# Fitting a nanobody to Evasin P1183

A binder must displace water from its target and replace it with something at least as good. On Evasin P1183, from the tick Amblyomma triste, that means matching a mixed surface of strands, loops and a short helix, where nonpolar side chains lie among charges and polar backbone groups.

Target: EAPKDDFEYDGGCPFVVLDNGTHVKPAGCSHLCNGAPETLDNIECYNVTEEVAKRMTPGIPYACWLGWCSKGECKRDNRTEVCYRGSEEE

Starting nanobody: QLQLVESGGGLVQAGGSLRLSCTASGSADLMGWFRQGPGKEREFVAVILVSNGNTYYVDSVKGRFTISRDNAKNTLYLQMNSLKSEDTAVYYCAADDPGDDAFERYWGKGTRVTVSS

Each chain is numbered sequentially, without an antibody numbering scheme. All structures and outcomes here are computed predictions, plausible but untested by experiment.

Initially, binder Phe34, Phe44 and Val47 cover the target loop at Ile60 and Pro61. Binder Leu30, Leu49 and Tyr56 rest on the strands, while Phe103, in the third antigen-binding loop (CDR3), reaches the helix. Every substitution is made in the binder and judged against the parent sequence, the best design so far.

## The strands and the helix

The first mutant combines p.Leu49Val and p.Phe103Val. Leu49 touches target Ala63, Glu81 and Val82, and Phe103 touches target Val52, Met56 and Tyr62. Predicted affinity falls, and the binder cannot be placed reliably. Shortening both side chains may leave gaps, though their effects cannot be separated.

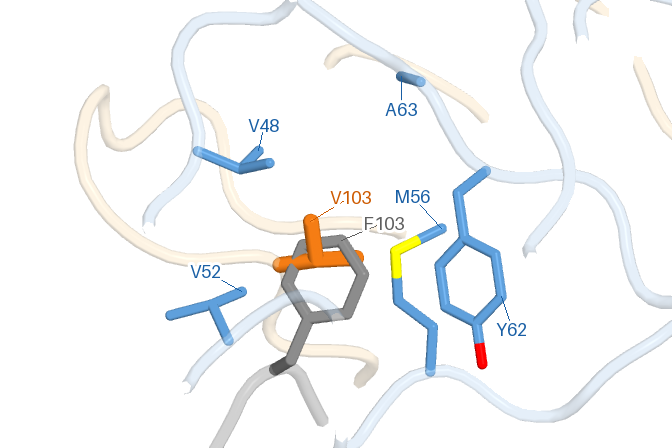
The p.Phe103Val site, with the old side chain gray, the new one orange, and target Val48, Val52, Met56, Tyr62 and Ala63 blue. Dashes in these pictures mark polar contacts in a single prediction; a bond that most other predictions lack is treated as absent in the text.

In p.Asp96Leu, the aspartate being replaced only grazes target Pro61 and Tyr62. Predicted affinity is about the same. Leucine brushes target Pro61 and Ala63, probably burying too little surface to matter.

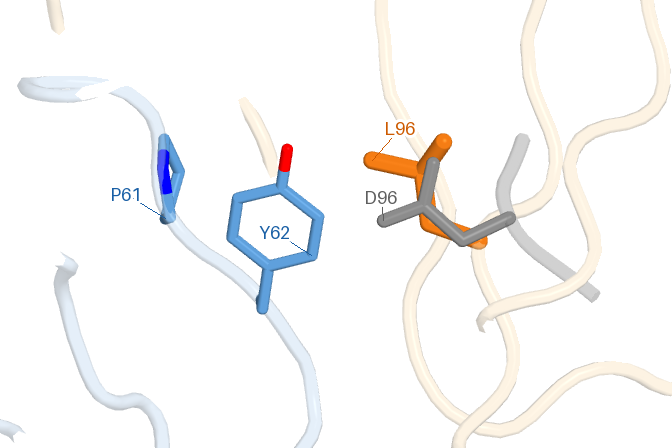
The p.Asp96Leu site beside target Pro61 and Tyr62.

Pairing p.Asp96Leu with p.Phe103Met also removes the ring lying against target Val52, Met56 and Tyr62. Predicted binding holds steady. Met103 meets target Arg55, which forms a salt bridge with binder Asp101, but binder Leu49 loses target Ala63 and Val82. Gains and losses may cancel.

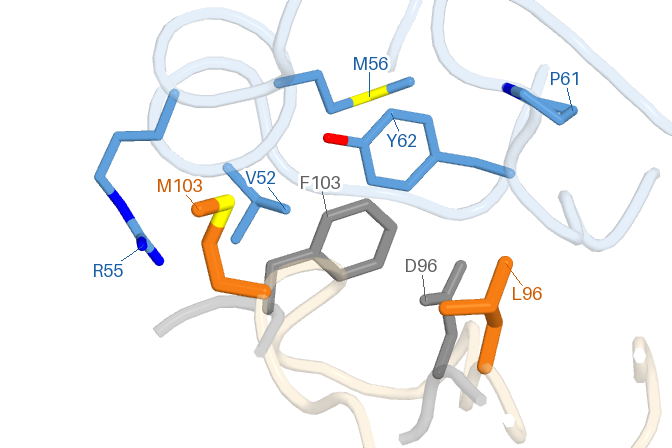
Substitutions p.Phe103Met and p.Asp96Leu with target Val52, Arg55, Met56, Pro61 and Tyr62.

Alone, p.Phe103Met replaces that same ring and leaves predicted affinity essentially unchanged. Methionine keeps all the ring's partners and adds target Val48, suggesting that a flexible nonpolar chain can serve here.

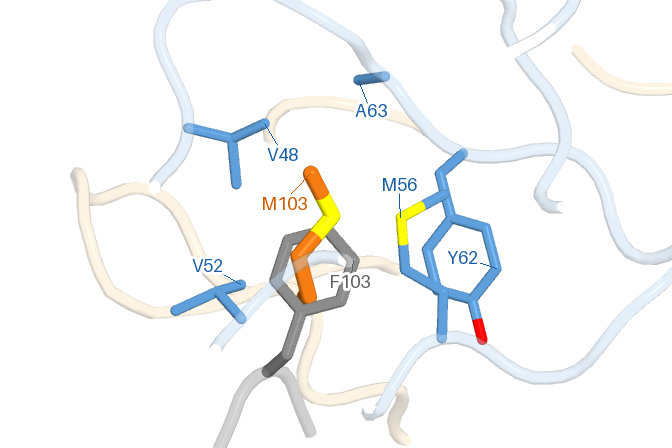
The p.Phe103Met site among target Val48, Val52, Met56 and Tyr62.

Next, p.Leu49Arg and p.Ser51Val replace the leucine on target Ala63, Glu81 and Val82 and a serine hydrogen-bonded to target Thr80. Predicted affinity is far lower, with no dependable binding arrangement. Burying a charge or losing the hydroxyl could each be costly.

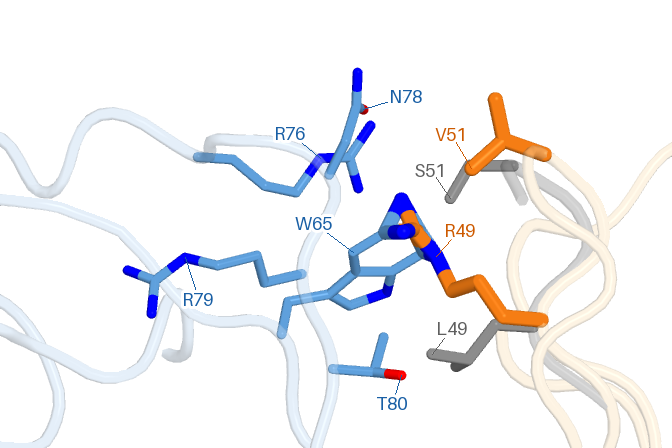
Substitutions p.Leu49Arg and p.Ser51Val near target Trp65, Arg76, Asn78, Arg79 and Thr80, with the old binder overlaid on the new pose.

Another mutant, p.Leu49His with p.Asp96Gly, changes the same leucine and the aspartate bordering target Pro61 and Tyr62. It is predicted to diminish binding greatly, and its contacts are uncertain. Polar histidine may fit the strands poorly, while glycine may loosen CDR3.

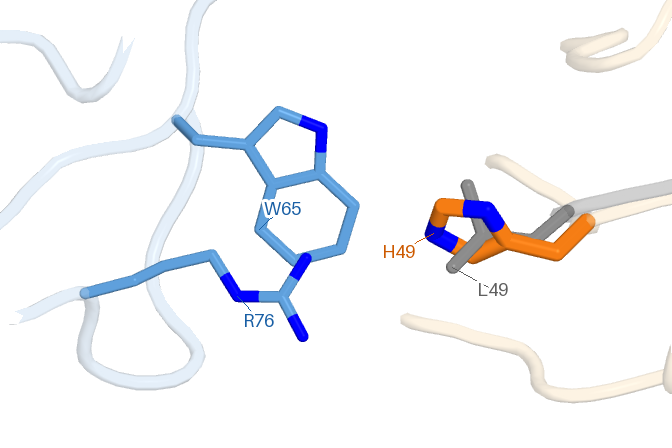
The p.Leu49His site near target Trp65 and Arg76, with the old binder overlaid on the new pose.

With p.Ala102Asp and p.Phe103Met, an alanine lacking any stable partner changes alongside the ring on target Val52, Met56 and Tyr62. Predicted affinity barely moves. Met103 keeps those contacts, and Asp102 touches target Val52 and forms a salt bridge with Arg55. The cost of dehydrating the charges may offset their attraction. The starting nanobody remains the parent sequence.

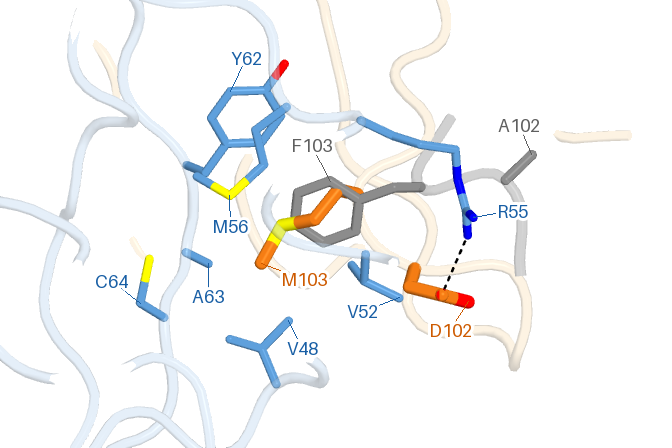
Substitutions p.Phe103Met and p.Ala102Asp with target Val48, Val52, Arg55, Met56 and Tyr62.

## Along the CDR3 loop

Substitutions p.Pro98Ala and p.Asp100Pro alter two residues that make no lasting contact with the target. Predicted affinity rises, and this mutant becomes the parent sequence. Ala98 lies against target Ala63 and Trp65, while Pro100 touches Trp65 and hydrogen-bonds through its backbone to target Thr49. Binder Leu49 loses target Ala63, and binder Ser51 its bond to target Thr80. Moving the proline and removing a charge may let the loop settle closer, but neither substitution can be credited alone.

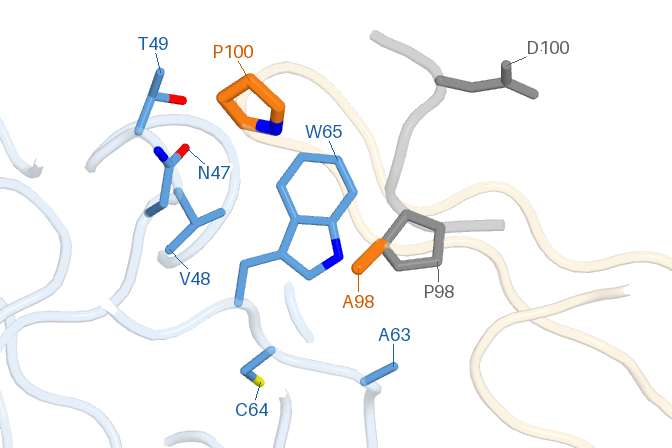
Substitutions p.Asp100Pro and p.Pro98Ala near target Thr49, Ala63 and Trp65, with the old binder overlaid on the new pose.

On this background, p.Asp96Leu again replaces the aspartate skimming target Pro61 and Tyr62. Predicted binding is comparable. Leucine stays peripheral, and binder Leu30 gains target Pro61 and Val82 while Pro100 loses its bonds to target Thr49, perhaps an even trade.

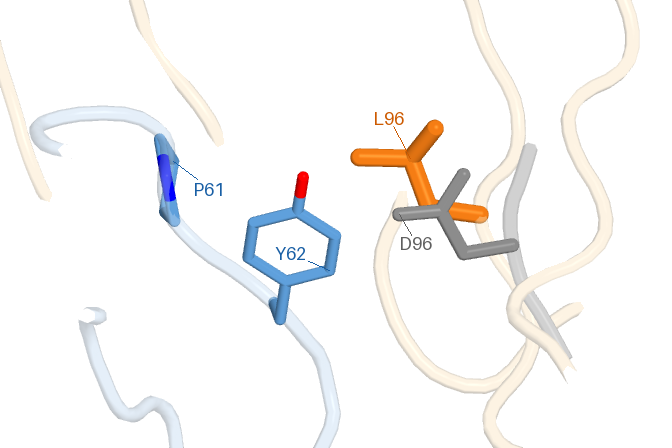
The p.Asp96Leu site with target Pro61 and Tyr62.

Substitution p.Phe103Gln puts an amide where the ring now touches target Val48, Val52, Met56 and Tyr62. There is little change in predicted affinity. Glutamine retains Val52 and Tyr62 and hydrogen-bonds to the backbone of target Ala63, which may repay the lost nonpolar contact.

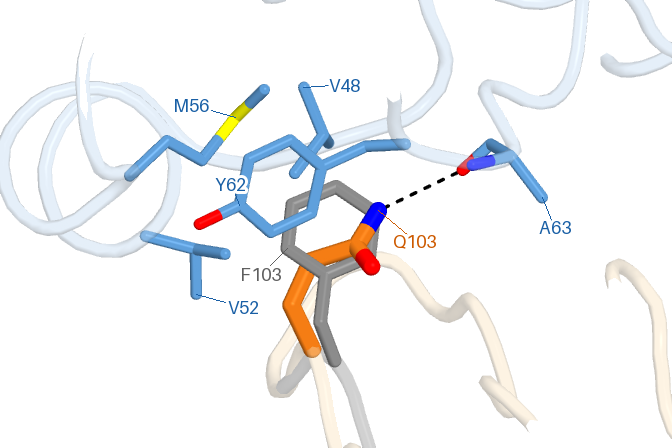
The p.Phe103Gln site among target Val48, Val52, Met56, Tyr62 and Ala63.

Combining p.Asp96Leu and p.Phe103Gln changes both of these neighbours of target Tyr62. Predicted affinity again stays level. Leu96 makes only glancing contacts and Gln103 has no persistent partner, so the interface apparently can compensate for position 103.

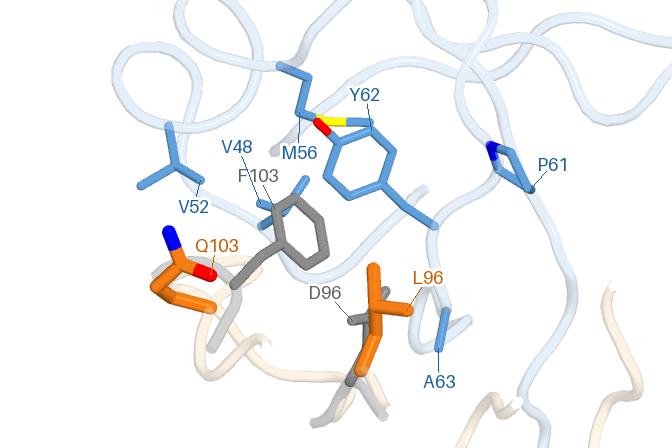
Substitutions p.Phe103Gln and p.Asp96Leu with target Val52, Met56, Pro61 and Tyr62.

With p.Phe103Met, the ring on target Val48, Val52, Met56 and Tyr62 gives way to a thioether. The predicted effect is neutral. Methionine lies along target Val52, Arg55 and Met56, and binder Arg105 takes up target Tyr62, possibly filling in for the ring.

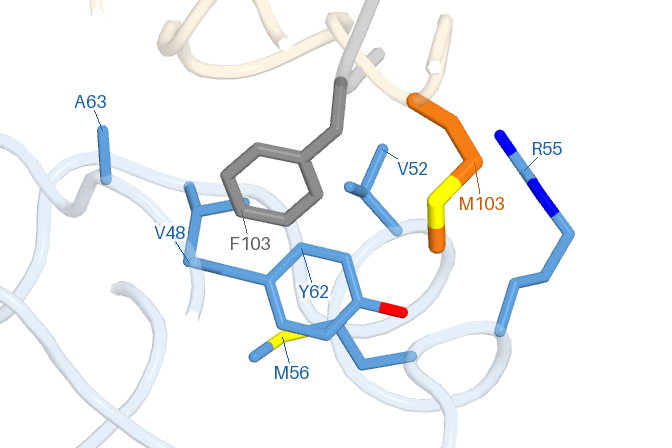
The p.Phe103Met site beside target Val52, Arg55, Met56 and Tyr62.

The pair p.Pro100Met and p.Asp101Leu replaces the proline engaging target Thr49 and Trp65 and an aspartate lightly touching target Thr49, Val52 and Arg55. Predicted affinity falls sharply, and no trustworthy complex emerges. The loop may change shape or miss a negative charge near Arg55, but the pair does not reveal which substitution is responsible.

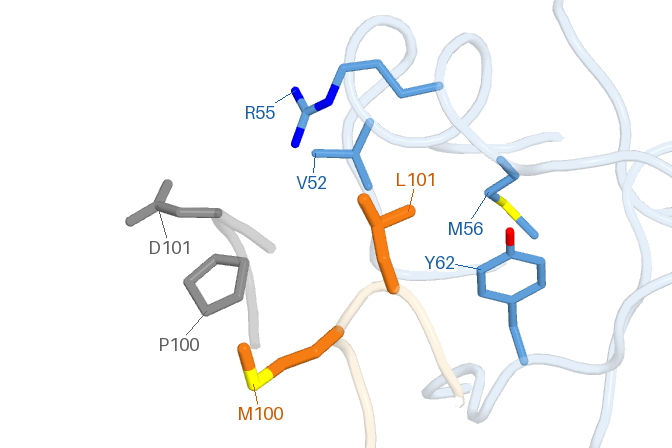
Substitutions p.Asp101Leu and p.Pro100Met near target Val52, Arg55, Met56 and Tyr62, with the old binder overlaid on the new pose.

Substitution p.Ala98Ser adds a hydroxyl to the residue resting on target Ala63 and Trp65. Predicted binding is much as before. Serine keeps Trp65 and hydrogen-bonds to the Ala63 backbone, so either small residue seems to fit.

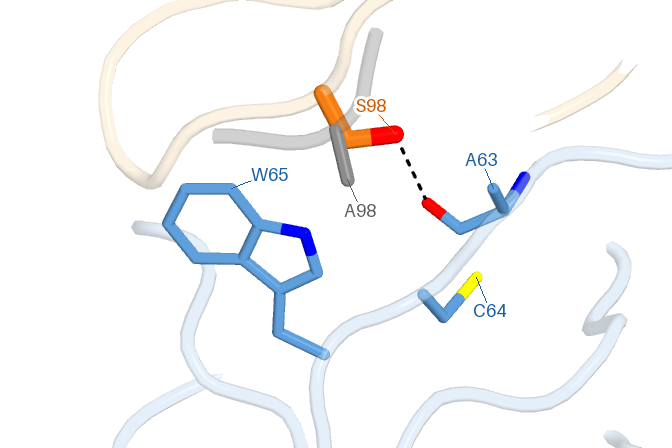
The p.Ala98Ser site against target Ala63, Cys64 and Trp65.

In p.Asp96Tyr, a ring replaces the aspartate at the fringe of target Pro61 and Tyr62. Predicted affinity is similar. Tyrosine does lean on Tyr62, but this apparently adds little. None of the neutral substitutions is carried forward.

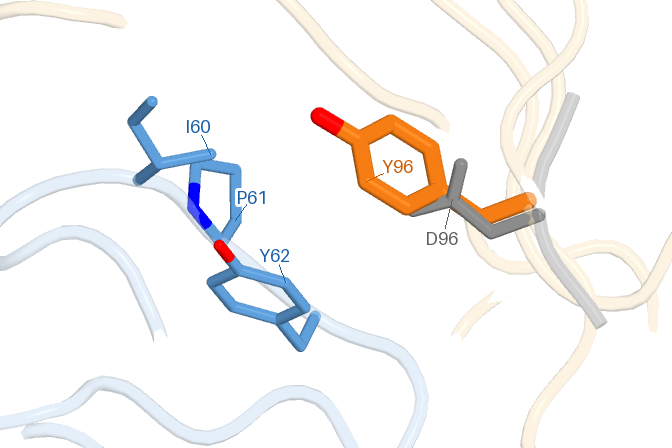
The p.Asp96Tyr site near target Ile60, Pro61 and Tyr62.

Substitution p.Pro100Phe removes the proline that contacts target Trp65 and bonds to Thr49. It is predicted to boost binding slightly and enters the parent sequence. Phe100 merely grazes target Val52 and Arg55, so its own contacts do not explain the gain. The loop seems to rearrange: binder Asp96 bonds to the backbone of target Ala63, binder Ala98 reaches target Cys64, and binder Phe103 leaves target Val48, Val52 and Met56.

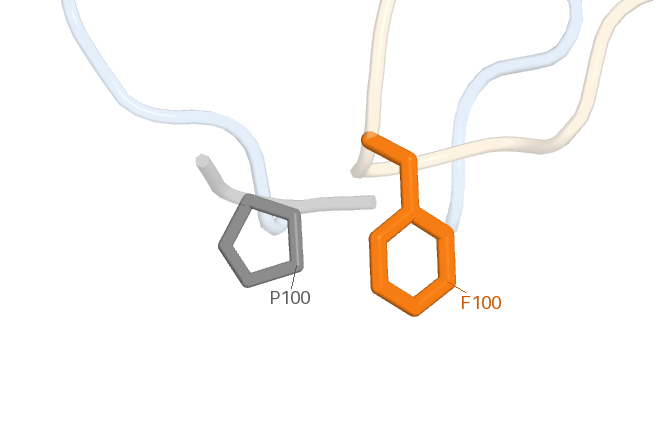
The p.Pro100Phe site, with the old binder overlaid on the new pose and no target residue near enough to draw.

## The helix face and the Val82 strand

The next mutant carries p.Leu49Met and p.Ala102Leu. At this stage Leu49 lies along target Thr80, Glu81 and Val82, and Ala102 touches target Met56 and Tyr62. Predicted affinity is slightly higher, and both substitutions are carried forward. Met49 lacks the Val82 contact, whereas Leu102 keeps alanine's partners and adds target Arg55. Binder Phe100 also gains target Asn47 and Val48. Fuller coverage around the helix may outweigh a loss on the strand.

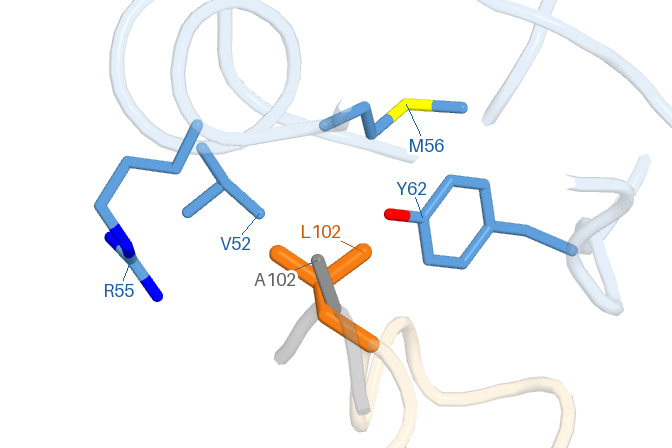
The p.Ala102Leu site with target Val52, Arg55, Met56 and Tyr62.

The reversion p.Met49Leu replaces the methionine on target Thr80 and Glu81. Predicted affinity rises, giving a new parent sequence. Leucine regains target Val82, probably because its branched shape fits the strand better. Only p.Ala102Leu remains from the previous pair, which isolates it as a favorable change.

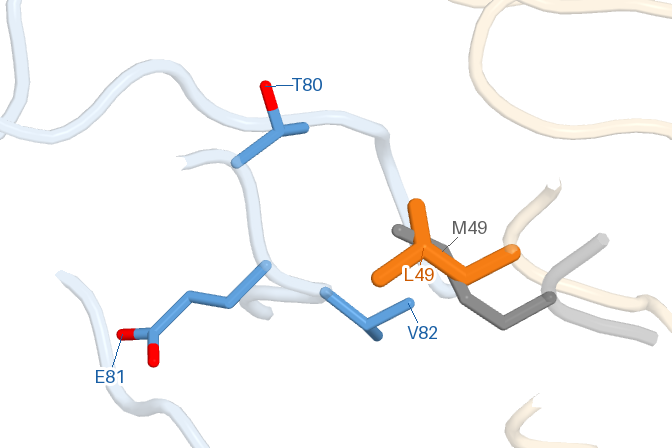
The p.Met49Leu site along target Thr80, Glu81 and Val82.

Substitution p.Tyr56Ile exchanges the ring resting on target Val82 for an aliphatic group. Predicted affinity hardly shifts, and the parent sequence keeps tyrosine. Isoleucine still touches Val82, although binder Leu30 no longer does, suggesting that the ring is dispensable.

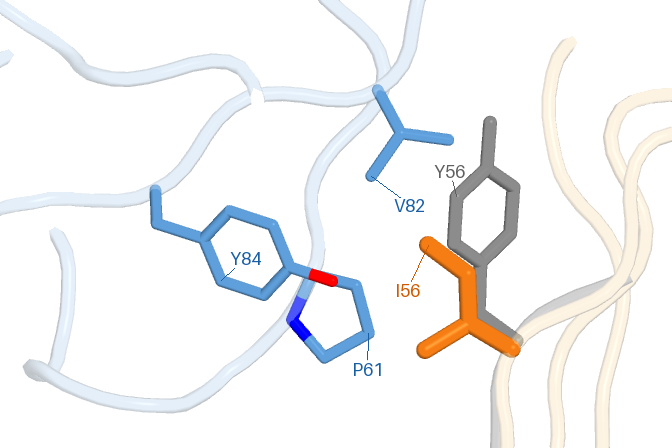
The p.Tyr56Ile site near target Pro61, Val82 and Tyr84.

## The whole interface

The best design carries p.Pro98Ala, p.Asp100Phe and p.Ala102Leu. Its predicted affinity is far higher than the starting nanobody's, although confidence in the modelled interface is only moderate.

Final sequence: QLQLVESGGGLVQAGGSLRLSCTASGSADLMGWFRQGPGKEREFVAVILVSNGNTYYVDSVKGRFTISRDNAKNTLYLQMNSLKSEDTAVYYCAADDAGFDLFERYWGKGTRVTVSS

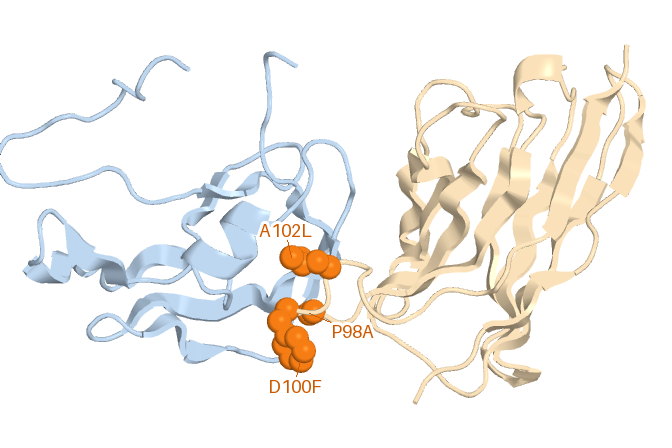
The final complex, with the target pale blue, the binder pale orange and side chains that differ from the start as orange spheres.

The predictions favor broad, well-fitted nonpolar coverage. Binder position 49 does best as leucine, against target Thr80, Glu81 and Val82. In CDR3, a small residue at 98 suits target Ala63, Cys64 and Trp65, phenylalanine at 100 meets target Val52, and leucine at 102 spans target Val52, Arg55, Met56 and Tyr62.

Binder Leu30, Phe34, Phe44 and Val47 cover the target from Ile60 to Ala63, and binder Glu104 forms a salt bridge with target Arg55, though no mutant tests these positions. Binder positions 56, 96 and 103 accept some alternatives without predicted benefit, and an added hydrogen bond or salt bridge does not by itself raise predicted affinity.

The predictions argue against methionine at binder position 49. They also caution against valine, arginine or histidine there, and against combining Met100 with Leu101, although those warnings rest only on paired substitutions.